Designing an antibody against a putative integrase from Comamonadaceae

The target is a putative integrase from Comamonadaceae, possibly just one domain of it: MTPLRQRMVDAMVTRGFAERTQESYVEAISRIARHYHRSPVLLSKDEVSAYLLHLVSTRHLTYSTMNQAACAARFLSKAASCACMTLTAALTA

The starting antibody Fv (chains numbered sequentially; H: marks heavy-chain residues, L: light-chain residues, and no prefix the target's): VH: QVQLVQSGAEVKKPGASVKVSCKASGYSITDYFMHWVRQAPGQGLEWIGEFDSFLDEPNYNEKFKSKATMTVDTSTNTAYMELSSLRSEDTAVYYCASWTGGGGGLTFSYWGQGTLVTVSS VL: DIQMTQSPSSLSASVGDRVTITCSASSSVNHLYWYQQKPGKAPKLLIYDASKLQSGVPSRFSGSGSGTDYTFTISSLQPEDIATYYCQQDDDDSSTFGQGTKVEIK

This is the structural model for those sequences.
């Protein structure tokens, strides 16, 4: 398990997240990482926002799915102390 | 300066295995996914899979799930791909590559020099 | 899996000619790249995100398209452009290359 993934899991465990919620958040982050082929620690807020737009505009997924990805990204940025990853105001909509 | 250096050419008999190495310099392999691509003689490029540096696990093209095994050694900054149960149709040049998608302004595509694997009786 | 159909499979043109290569995907793609490969060498990225020119690549190379249909153009073919060209789609789950277009000088 990578240091970033471990930090994210630890933060979810200490907040009492259900196991299925933890799996959903890790999956959401892994999909962002696959979209760009790099560690989430290297992603900018503009890149996260572009990915979220891609989910609804290109993949035609629901806003509920996009909001789940946005929540996971916001959690990672805040709880895992990912200094390189900055969430945008678009993630709070 | 980013560089991917692969192990040398291999000649194998059908049924054998081969392990190709790809040593990265100029960046950490934990930062970017490592891809593997093959090219049979006179043929096009075929994506074998990628190593996901967030999940710490491979993501294979379905065609190669039973053929390829991808691993990384972060202490030596080296990626590996093992091919099992080699057949003559596995004769190809095998590339490692690191690329990143568009967006944010950081875009690159770096390729190793290729490793020829020849499978013959 | 997204299949990429590249056309033509080969072409022959004179120095200075405009060369056009097309790539069609079986469904919409996330990222579309164009590569140049010379014999015995690894592929070299020319165009990323369908239309953006990679640093250090001459401006005679360009790309366009969206959705499923993409075009790569060399505005004025040069002798050093003899190579095989590939499109590549790259989505969240997989990556697929077109079969390649071999470009030769008459």
């Amino acid at each position: 398990m990578t240091p970033l993934r471990q930090r994210m899991v630890d933060a979810m465990v200490t907040r009492g997240f259900a196991e299925r919620t933890q799996e959903s958040y890790v999956e959401a982050i892994s999909r962002i990482a696959r979209h760009y082929h790099r560690s989430p620690v290297l992603l900018s807020k503009d890149e996260v926002s572009a990915y979220l737009l891609h989910l609804v505009s290109t993949r035609h997924l629901t806003y509920s799915t996009m909001n789940q990805a946005a929540c996971a990204a916001r959690f990672l940025s805040k709880a895992a102390s990912c200094a390189c990853m900055t969430l945008t105001a678009a993630l709070t909509a | 300066q980013v560089q991917l250096v692969q192990s040398g050419a291999e000649v194998k008999k059908p049924g054998a295995s081969v392990k190709v190495s790809c040593k990265a310099s100029g960046y950490s392999i934990t930062d970017y996914f490592m891809h593997w691509v093959r090219q049979a003689p006179g043929q096009g490029l075929e994506w074998i899979g990628e190593f996901d540096s967030f999940l710490d696990e491979p993501n294979y093209n379905e065609k190669f799930k039973s053929k390829a095994t991808m691993t990384v050694d972060t202490s030596t900054n080296t990626a590996y791909m093992e091919l099992s149960s080699l057949r003559s149709e596995d004769t190809a040049v095998y590339y490692c590559a690191s690329w990143t998608g568009g967006g944010g302004g950081l875009t690159f595509s770096y390729w190793g020099q290729g490793t020829l694997v020849t499978v013959s009786s | 899996d997204i299949q990429m159909t590249q056309s033509p499979s080969s072409l022959s043109a004179s120095v200075g000619d405009r060369v056009t290569i097309t790539c069609s995907a079986s469904s919409s793609v996330n990222h579309l790249y164009w590569y140049q490969q010379k014999p015995g060498k690894a592929p070299k990225l020319l165009i990323y995100d369908a239309s953006k020119l990679q640093s250090g690549v001459p401006s005679r190379f360009s790309g366009s398209g969206s959705g499923t249909d993409y075009t790569f153009t060399i505005s004025s073919l040069q002798p050093e452009d003899i190579a095989t060209y590939y499109c590549q789609q790259d989505d969240d789950d997989s990556s697929t290359f077109g079969q390649g277009t071999k470009v030769e000088i008459k």

All structures and binding outcomes here are computed predictions, and none comes from an assay.

1. What happens if the starting design, our first baseline, takes H:Phe33Leu and H:Glu50Asn? Binding is predicted to weaken greatly. H:Phe33 lay against Ala33, Arg34, His37 and Arg38, while H:Glu50 hydrogen-bonded to His37. The variant cannot be placed reliably on the target, so we can only suspect that the ring, the acid or both help anchor the antibody.

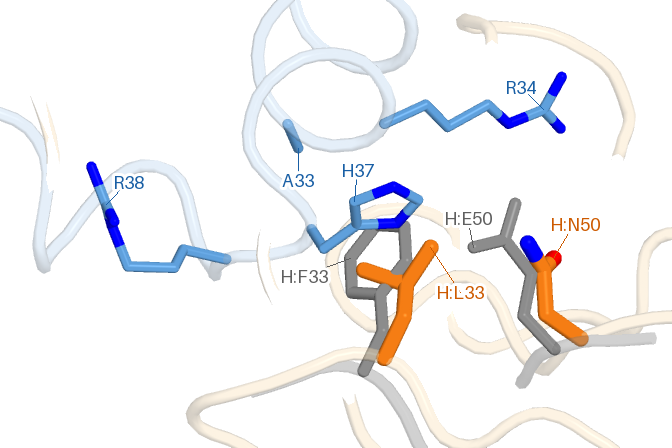
H:Phe33Leu and H:Glu50Asn beside Ala33, Arg34, His37 and Arg38, with old side chains gray, new ones orange and target residues blue. Dashes in these pictures mark polar contacts in a single prediction; the text counts only contacts that most of the models share.

2. How do H:Tyr32Asp, H:Gly103Phe and H:Leu106Asp fare together? They are predicted to weaken binding. H:Asp32 forms a salt bridge with Arg38 but gives up the tyrosine's contact with Leu42. H:Phe103 reaches Ala50, and position H:106 stays peripheral. Meanwhile H:Thr100 loses its hydrogen bonds to Arg38 and the Tyr36 backbone, a cost the new charge pair apparently cannot cover.

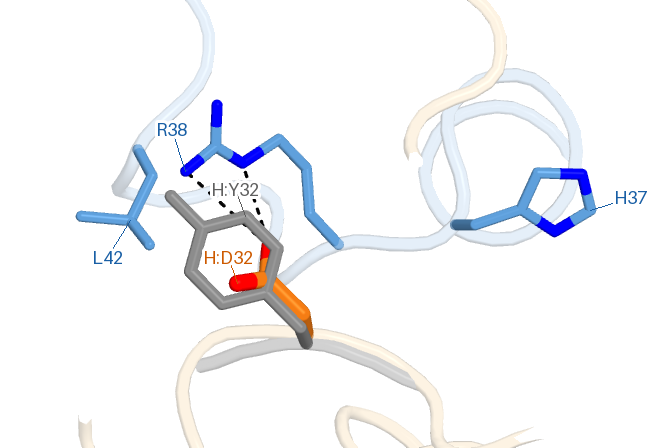
H:Tyr32Asp with His37, Arg38 and Leu42.

3. What about H:Thr100Ser with L:Asp91Asn? Predicted binding is about the same, and the baseline stays. Serine retains the hydroxyl and the hydrogen bonds to Tyr36 and Arg38, suggesting that threonine's methyl group is dispensable. L:Asp91 had only grazed the target, and asparagine makes no lasting contact.

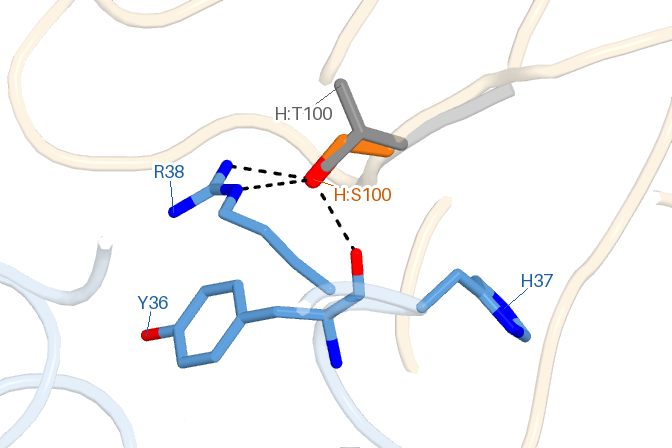
H:Thr100Ser with Tyr36, His37 and Arg38.

4. Where do H:Asp31Glu and L:Asp90Arg take us? Toward weaker predicted binding. H:Glu31 preserves the backbone hydrogen bond with Ser39 and the contact with Leu42. L:Arg90, however, loses the aspartate's hydrogen bond to His37, and H:Thr100 loses its bonds too. A long cation seems a poor replacement for a short hydrogen-bond acceptor here.

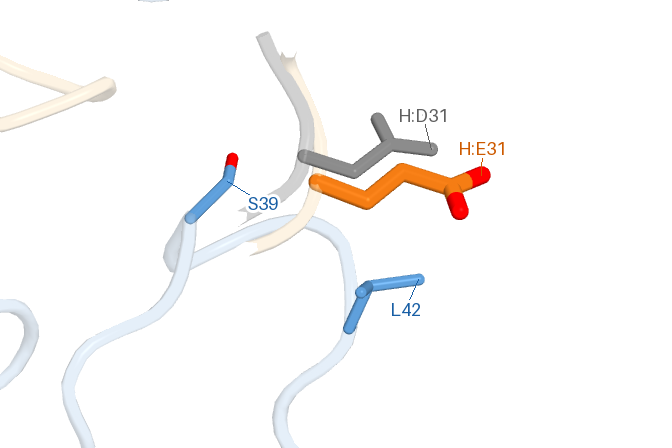
H:Asp31Glu with Ser39 and Leu42.

5. Suppose we make H:Phe33His and H:Ser53Asp? The pair is predicted to weaken binding. Histidine touches the same residues as phenylalanine, and position H:53 remains marginal. The losses lie elsewhere, in the H:Thr100 hydrogen bonds and the salt bridge from L:Asp93 to Arg34. The local contacts do not reveal which substitution is responsible.

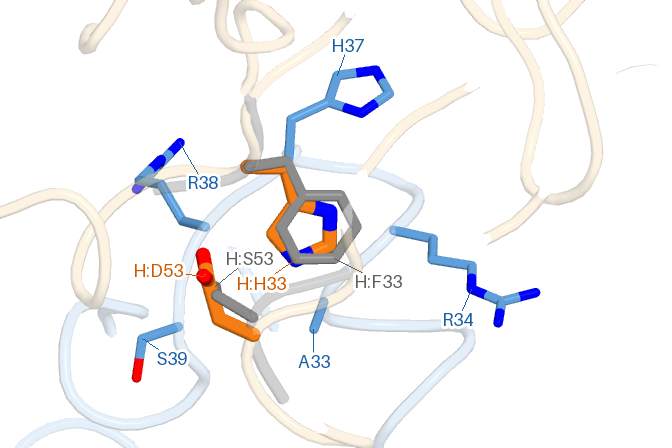
H:Phe33His and H:Ser53Asp with Ala33, Arg34, His37, Arg38 and Ser39.

6. What comes of pairing H:Thr100Ser with H:Gly103Leu? This is predicted to strengthen binding, and both substitutions enter the baseline. Serine again holds Tyr36 and Arg38. Where glycine merely brushed Glu47, leucine rests against Asp46, Glu47 and Ala50, and its backbone hydrogen-bonds to Glu47. That added coverage of a target helix is the likelier source of the gain.

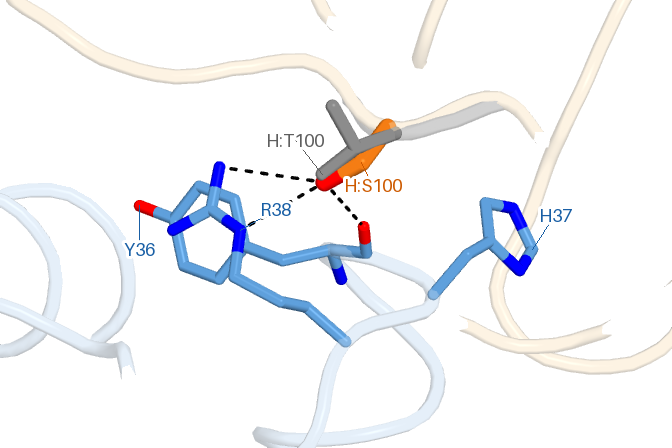
H:Thr100Ser near Tyr36, His37 and Arg38.

7. How does this baseline respond to H:Tyr32Asp and H:Leu103Ser? Predicted binding weakens sharply. Tyrosine covered Arg38 and Leu42, and leucine covered the patch around Glu47. With small polar groups in both places, no dependable binding arrangement emerges, perhaps because too much nonpolar contact goes at once.

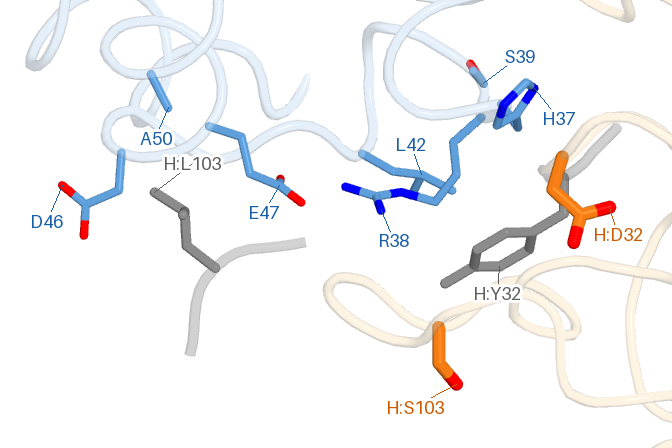
H:Tyr32Asp and H:Leu103Ser with His37, Arg38, Ser39, Leu42, Asp46, Glu47 and Ala50.

8. And if we try H:Leu103Gly with L:Asn30Asp? Binding is predicted to weaken. L:Asp30 lies against His54 just as asparagine did, whereas glycine surrenders the leucine's contacts and only skims Tyr36 and Glu47. This points to the value of leucine, although the added light-chain charge could also matter.

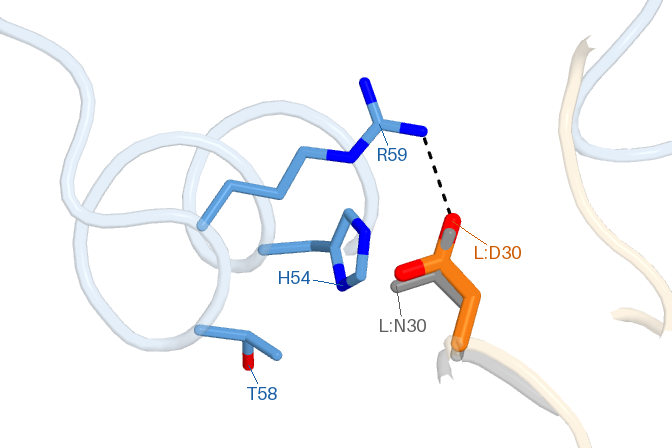
L:Asn30Asp with His54, Thr58 and Arg59.

9. What do H:Ser100Pro and L:Asp90Glu do? They are predicted to weaken binding severely. The original residues hydrogen-bonded to the Tyr36–Arg38 stretch, and the variant's placement is too uncertain to inspect. Proline lacks a hydroxyl and constrains the backbone, while glutamate holds its acid farther out, so either might upset those bonds.

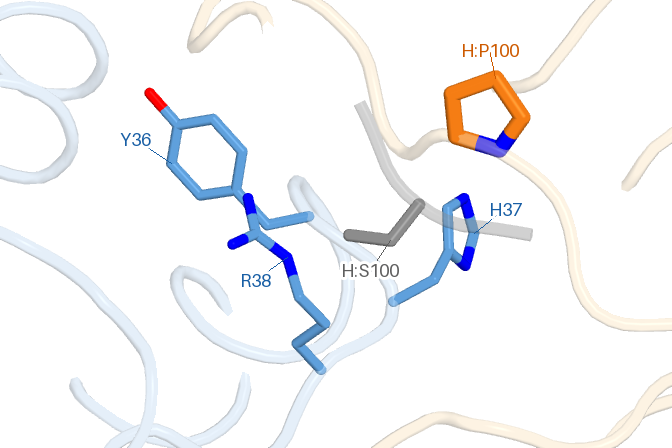
H:Ser100Pro with Tyr36, His37 and Arg38.

10. What follows from H:Asp52Trp and H:Ser100Leu? Weaker binding is predicted. Tryptophan trades a salt bridge with Arg34 for contacts with Ile29, Ala33, Ser39 and Pro40, and leucine loses the serine's hydrogen bonds. The antibody shifts, pulling H:Asp31 off Leu42 and H:Tyr32 off Arg38. The added bulk seems to be accommodated at the expense of the existing fit.

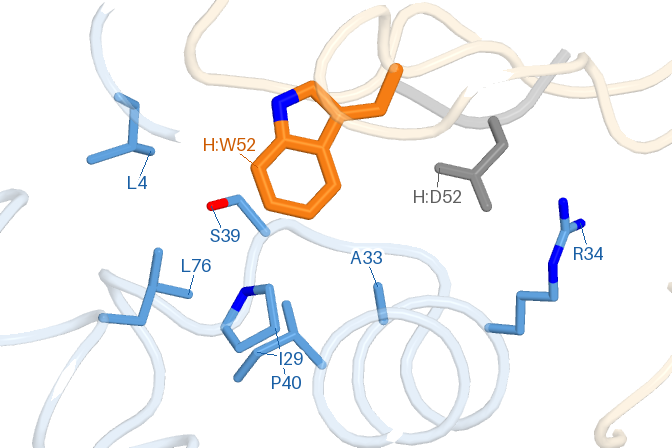
H:Asp52Trp with Leu4, Ile29, Ala33, Arg34, Ser39, Pro40 and Leu76.

11. Now consider H:Glu50Ser and H:Leu103His: which way does binding go? It is predicted to weaken. Serine, presumably too short, loses the glutamate's hydrogen bond to His37. Histidine keeps the contact with Ala50 but not those with Asp46 and Glu47, much like phenylalanine in variant 2. Flat rings may suit this patch less well than branched leucine.

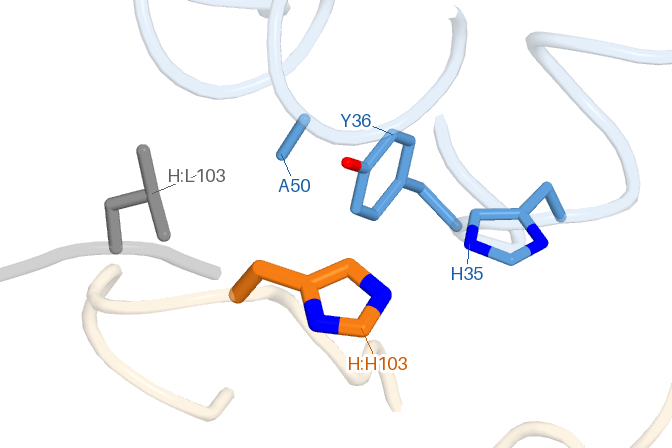
H:Leu103His with His35, Tyr36 and Ala50, the old binder overlaid on the new pose.

12. What is the effect of L:Asp90Trp with L:Asp92Ile? A large weakening of predicted binding. Tryptophan still touches His37, but the hydrogen bond is gone. Isoleucine meets Arg31 and His35, yet cannot reproduce the aspartate's hydrogen bond to His35 or its salt bridge with Arg59. This histidine- and arginine-rich surface appears to need polar partners.

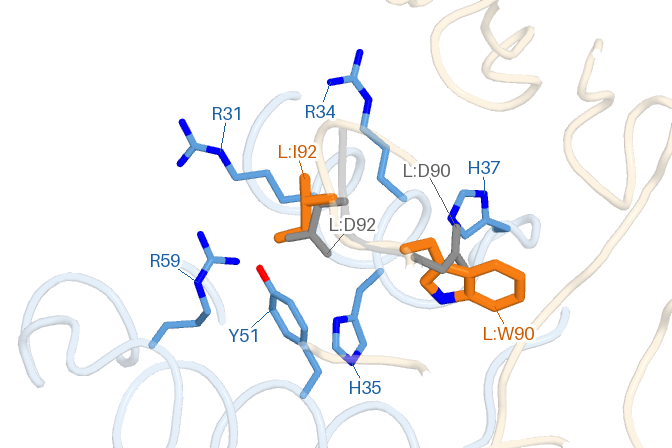
L:Asp92Ile and L:Asp90Trp with Arg31, Arg34, His35, His37, Tyr51 and Arg59.

13. How about H:Leu55Lys, H:Asn59Phe and L:His31Arg? Together they are predicted to strengthen binding, and all three join the baseline. Lysine gives up leucine's packing against Arg5 but keeps the backbone bond to it, and adds a salt bridge with Glu27. Phenylalanine settles against Arg34, which asparagine hardly reached. L:Arg31 hydrogen-bonds to the His35 backbone, where histidine had been making only a packing contact. Each could contribute, and we cannot divide the credit.

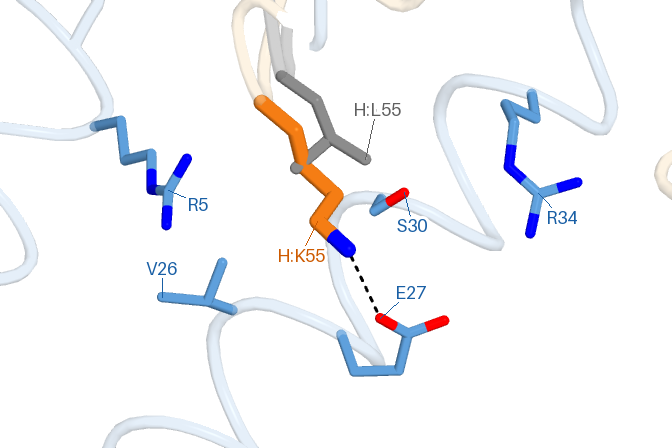
H:Leu55Lys with Arg5, Val26, Glu27, Ser30 and Arg34.

14. What do we get from H:Asp31Leu, H:Gly101Ala and L:Asp93Ser? Predicted binding is essentially unchanged, so none is kept. H:Leu31 maintains the bond with Ser39, which needs only the backbone, and still touches Leu42. Alanine loses glycine's backbone bond to Arg38, while L:Asp93 was by now marginal. Contacts gained elsewhere, such as L:Arg31 with Tyr36, may compensate.

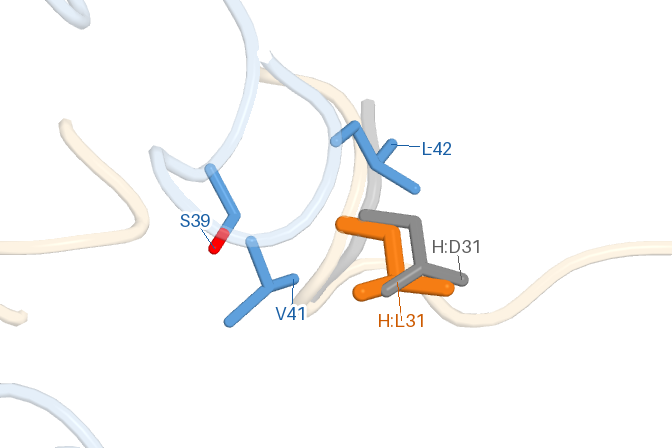
H:Asp31Leu with Ser39, Val41 and Leu42.

15. Where does H:Phe54Leu with H:Ser100Gly leave us? With binding predicted to weaken. Phenylalanine sat among Leu4, Arg5, Val26, Ile29, Ser30 and Pro40, and the smaller leucine no longer reaches Val26 or Pro40. Glycine forfeits the serine's hydrogen bonds, and the backbone bonds from nearby H:Gly101 and H:Leu103 vanish too. Both sites plausibly share the cost.

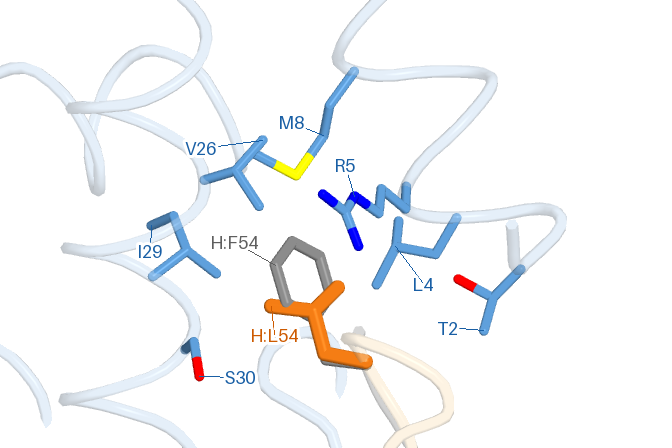
H:Phe54Leu with Thr2, Leu4, Arg5, Met8, Val26, Ile29 and Ser30.

16. What if we combine H:Tyr32Phe, H:Phe54Ile and H:Asp56Met? The combination is predicted to weaken binding markedly. H:Phe32 retains Arg38 and Leu42, and methionine makes closer contact with Thr2. Isoleucine, though, touches only Ser30 and Ala33, abandoning most of the hydrophobic pocket and the backbone bond to Thr2. The vacated pocket is the leading suspect.

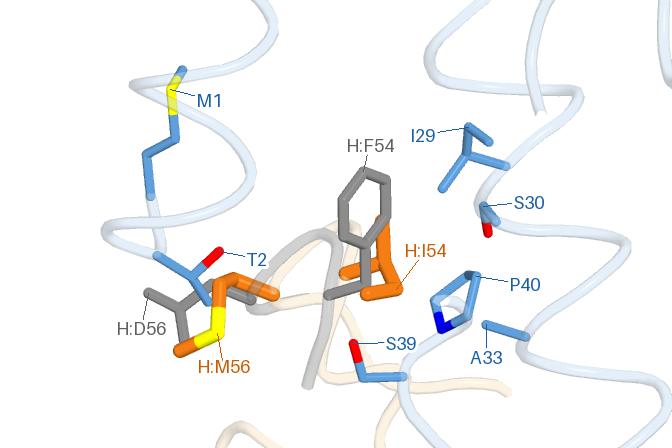
H:Phe54Ile and H:Asp56Met with Met1, Thr2, Ile29, Ser30, Ala33, Ser39 and Pro40.

17. How does H:Tyr32Phe do alongside H:Gly101Arg? Predicted binding holds about level, and the baseline stands. The ring again covers Arg38 and Leu42, suggesting that its hydroxyl matters little and that the loss in variant 16 arose elsewhere. H:Arg101 keeps the bond to Arg38 and adds one to Tyr36, but both use its backbone, so the long side chain offers no evident benefit.

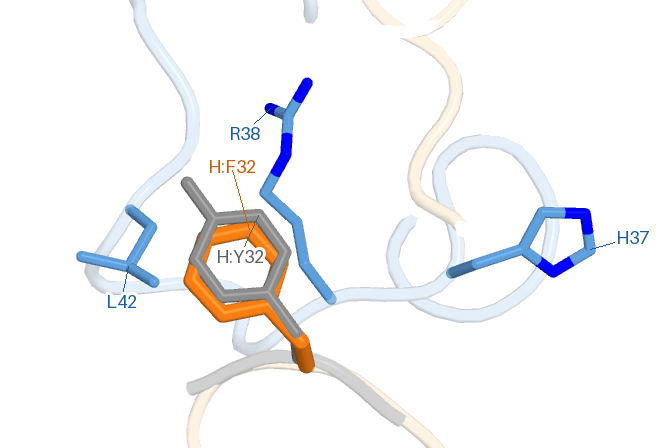
H:Tyr32Phe with His37, Arg38 and Leu42.

18. What results from H:Phe33Tyr and H:Asp52Val? They are predicted to strengthen binding, and both are kept. Tyrosine preserves the backbone bond with His37 and most of the ring's contacts, though not Arg34. Valine stays against Arg34 but loses the salt bridge to it and a hydrogen bond to Ser30. These contacts do not readily explain the gain, although H:Glu50 pairs with Arg34 in the resulting complex and may make the aspartate unnecessary.

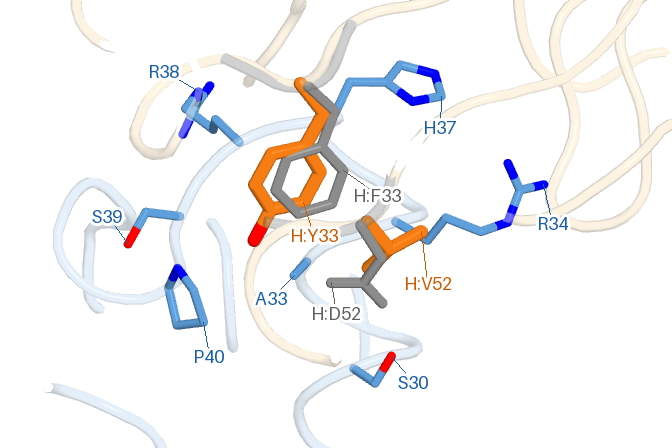
H:Phe33Tyr and H:Asp52Val with Ser30, Ala33, Arg34, His37, Arg38, Ser39 and Pro40.

Variant 18 is the best design overall, with a confidently modelled interface and much stronger predicted binding than the start. It carries H:Phe33Tyr, H:Asp52Val, H:Leu55Lys, H:Asn59Phe, H:Thr100Ser, H:Gly103Leu and L:His31Arg.

Its sequence is: VH: QVQLVQSGAEVKKPGASVKVSCKASGYSITDYYMHWVRQAPGQGLEWIGEFVSFKDEPFYNEKFKSKATMTVDTSTNTAYMELSSLRSEDTAVYYCASWSGGLGGLTFSYWGQGTLVTVSS VL: DIQMTQSPSSLSASVGDRVTITCSASSSVNRLYWYQQKPGKAPKLLIYDASKLQSGVPSRFSGSGSGTDYTFTISSLQPEDIATYYCQQDDDDSSTFGQGTKVEIK

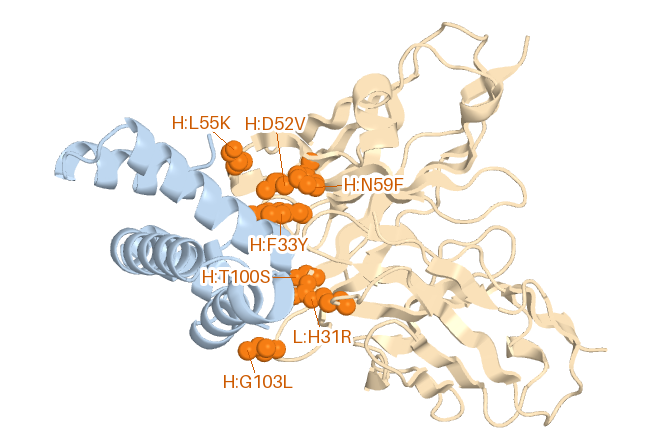
The whole final complex, with the target pale blue, the binder pale orange and side chains that differ from the start as orange spheres.

So what does this target want from a binder? Along the central stretch from Arg34 to Ser39, the predictions favor well-placed polar groups flanked by rings. That means a small hydroxyl side chain at H:100 for Arg38 and the Tyr36 backbone, glutamate at H:50 and aspartate at L:90 for His37, and aspartate at L:92 for His35 and Arg59. Aromatic residues suit H:32, against Arg38 and Leu42, and H:33, against Ala33 and His37.

Around this center, they favor phenylalanine at H:54 in the pocket lined by Leu4, Val26, Ile29 and Pro40, and leucine at H:103 against Asp46, Glu47 and Ala50. The best design also places lysine at H:55 opposite Glu27, valine at H:52 and phenylalanine at H:59 against Arg34, and arginine at L:31 beside His35.

The predictions argue against shrinking H:54, removing the hydroxyl at H:100, replacing the acids that meet His35 and His37, or putting aspartate at H:32 or tryptophan at H:52. Since every substitution came with others, these preferences are inferences, firmest where several variants agree.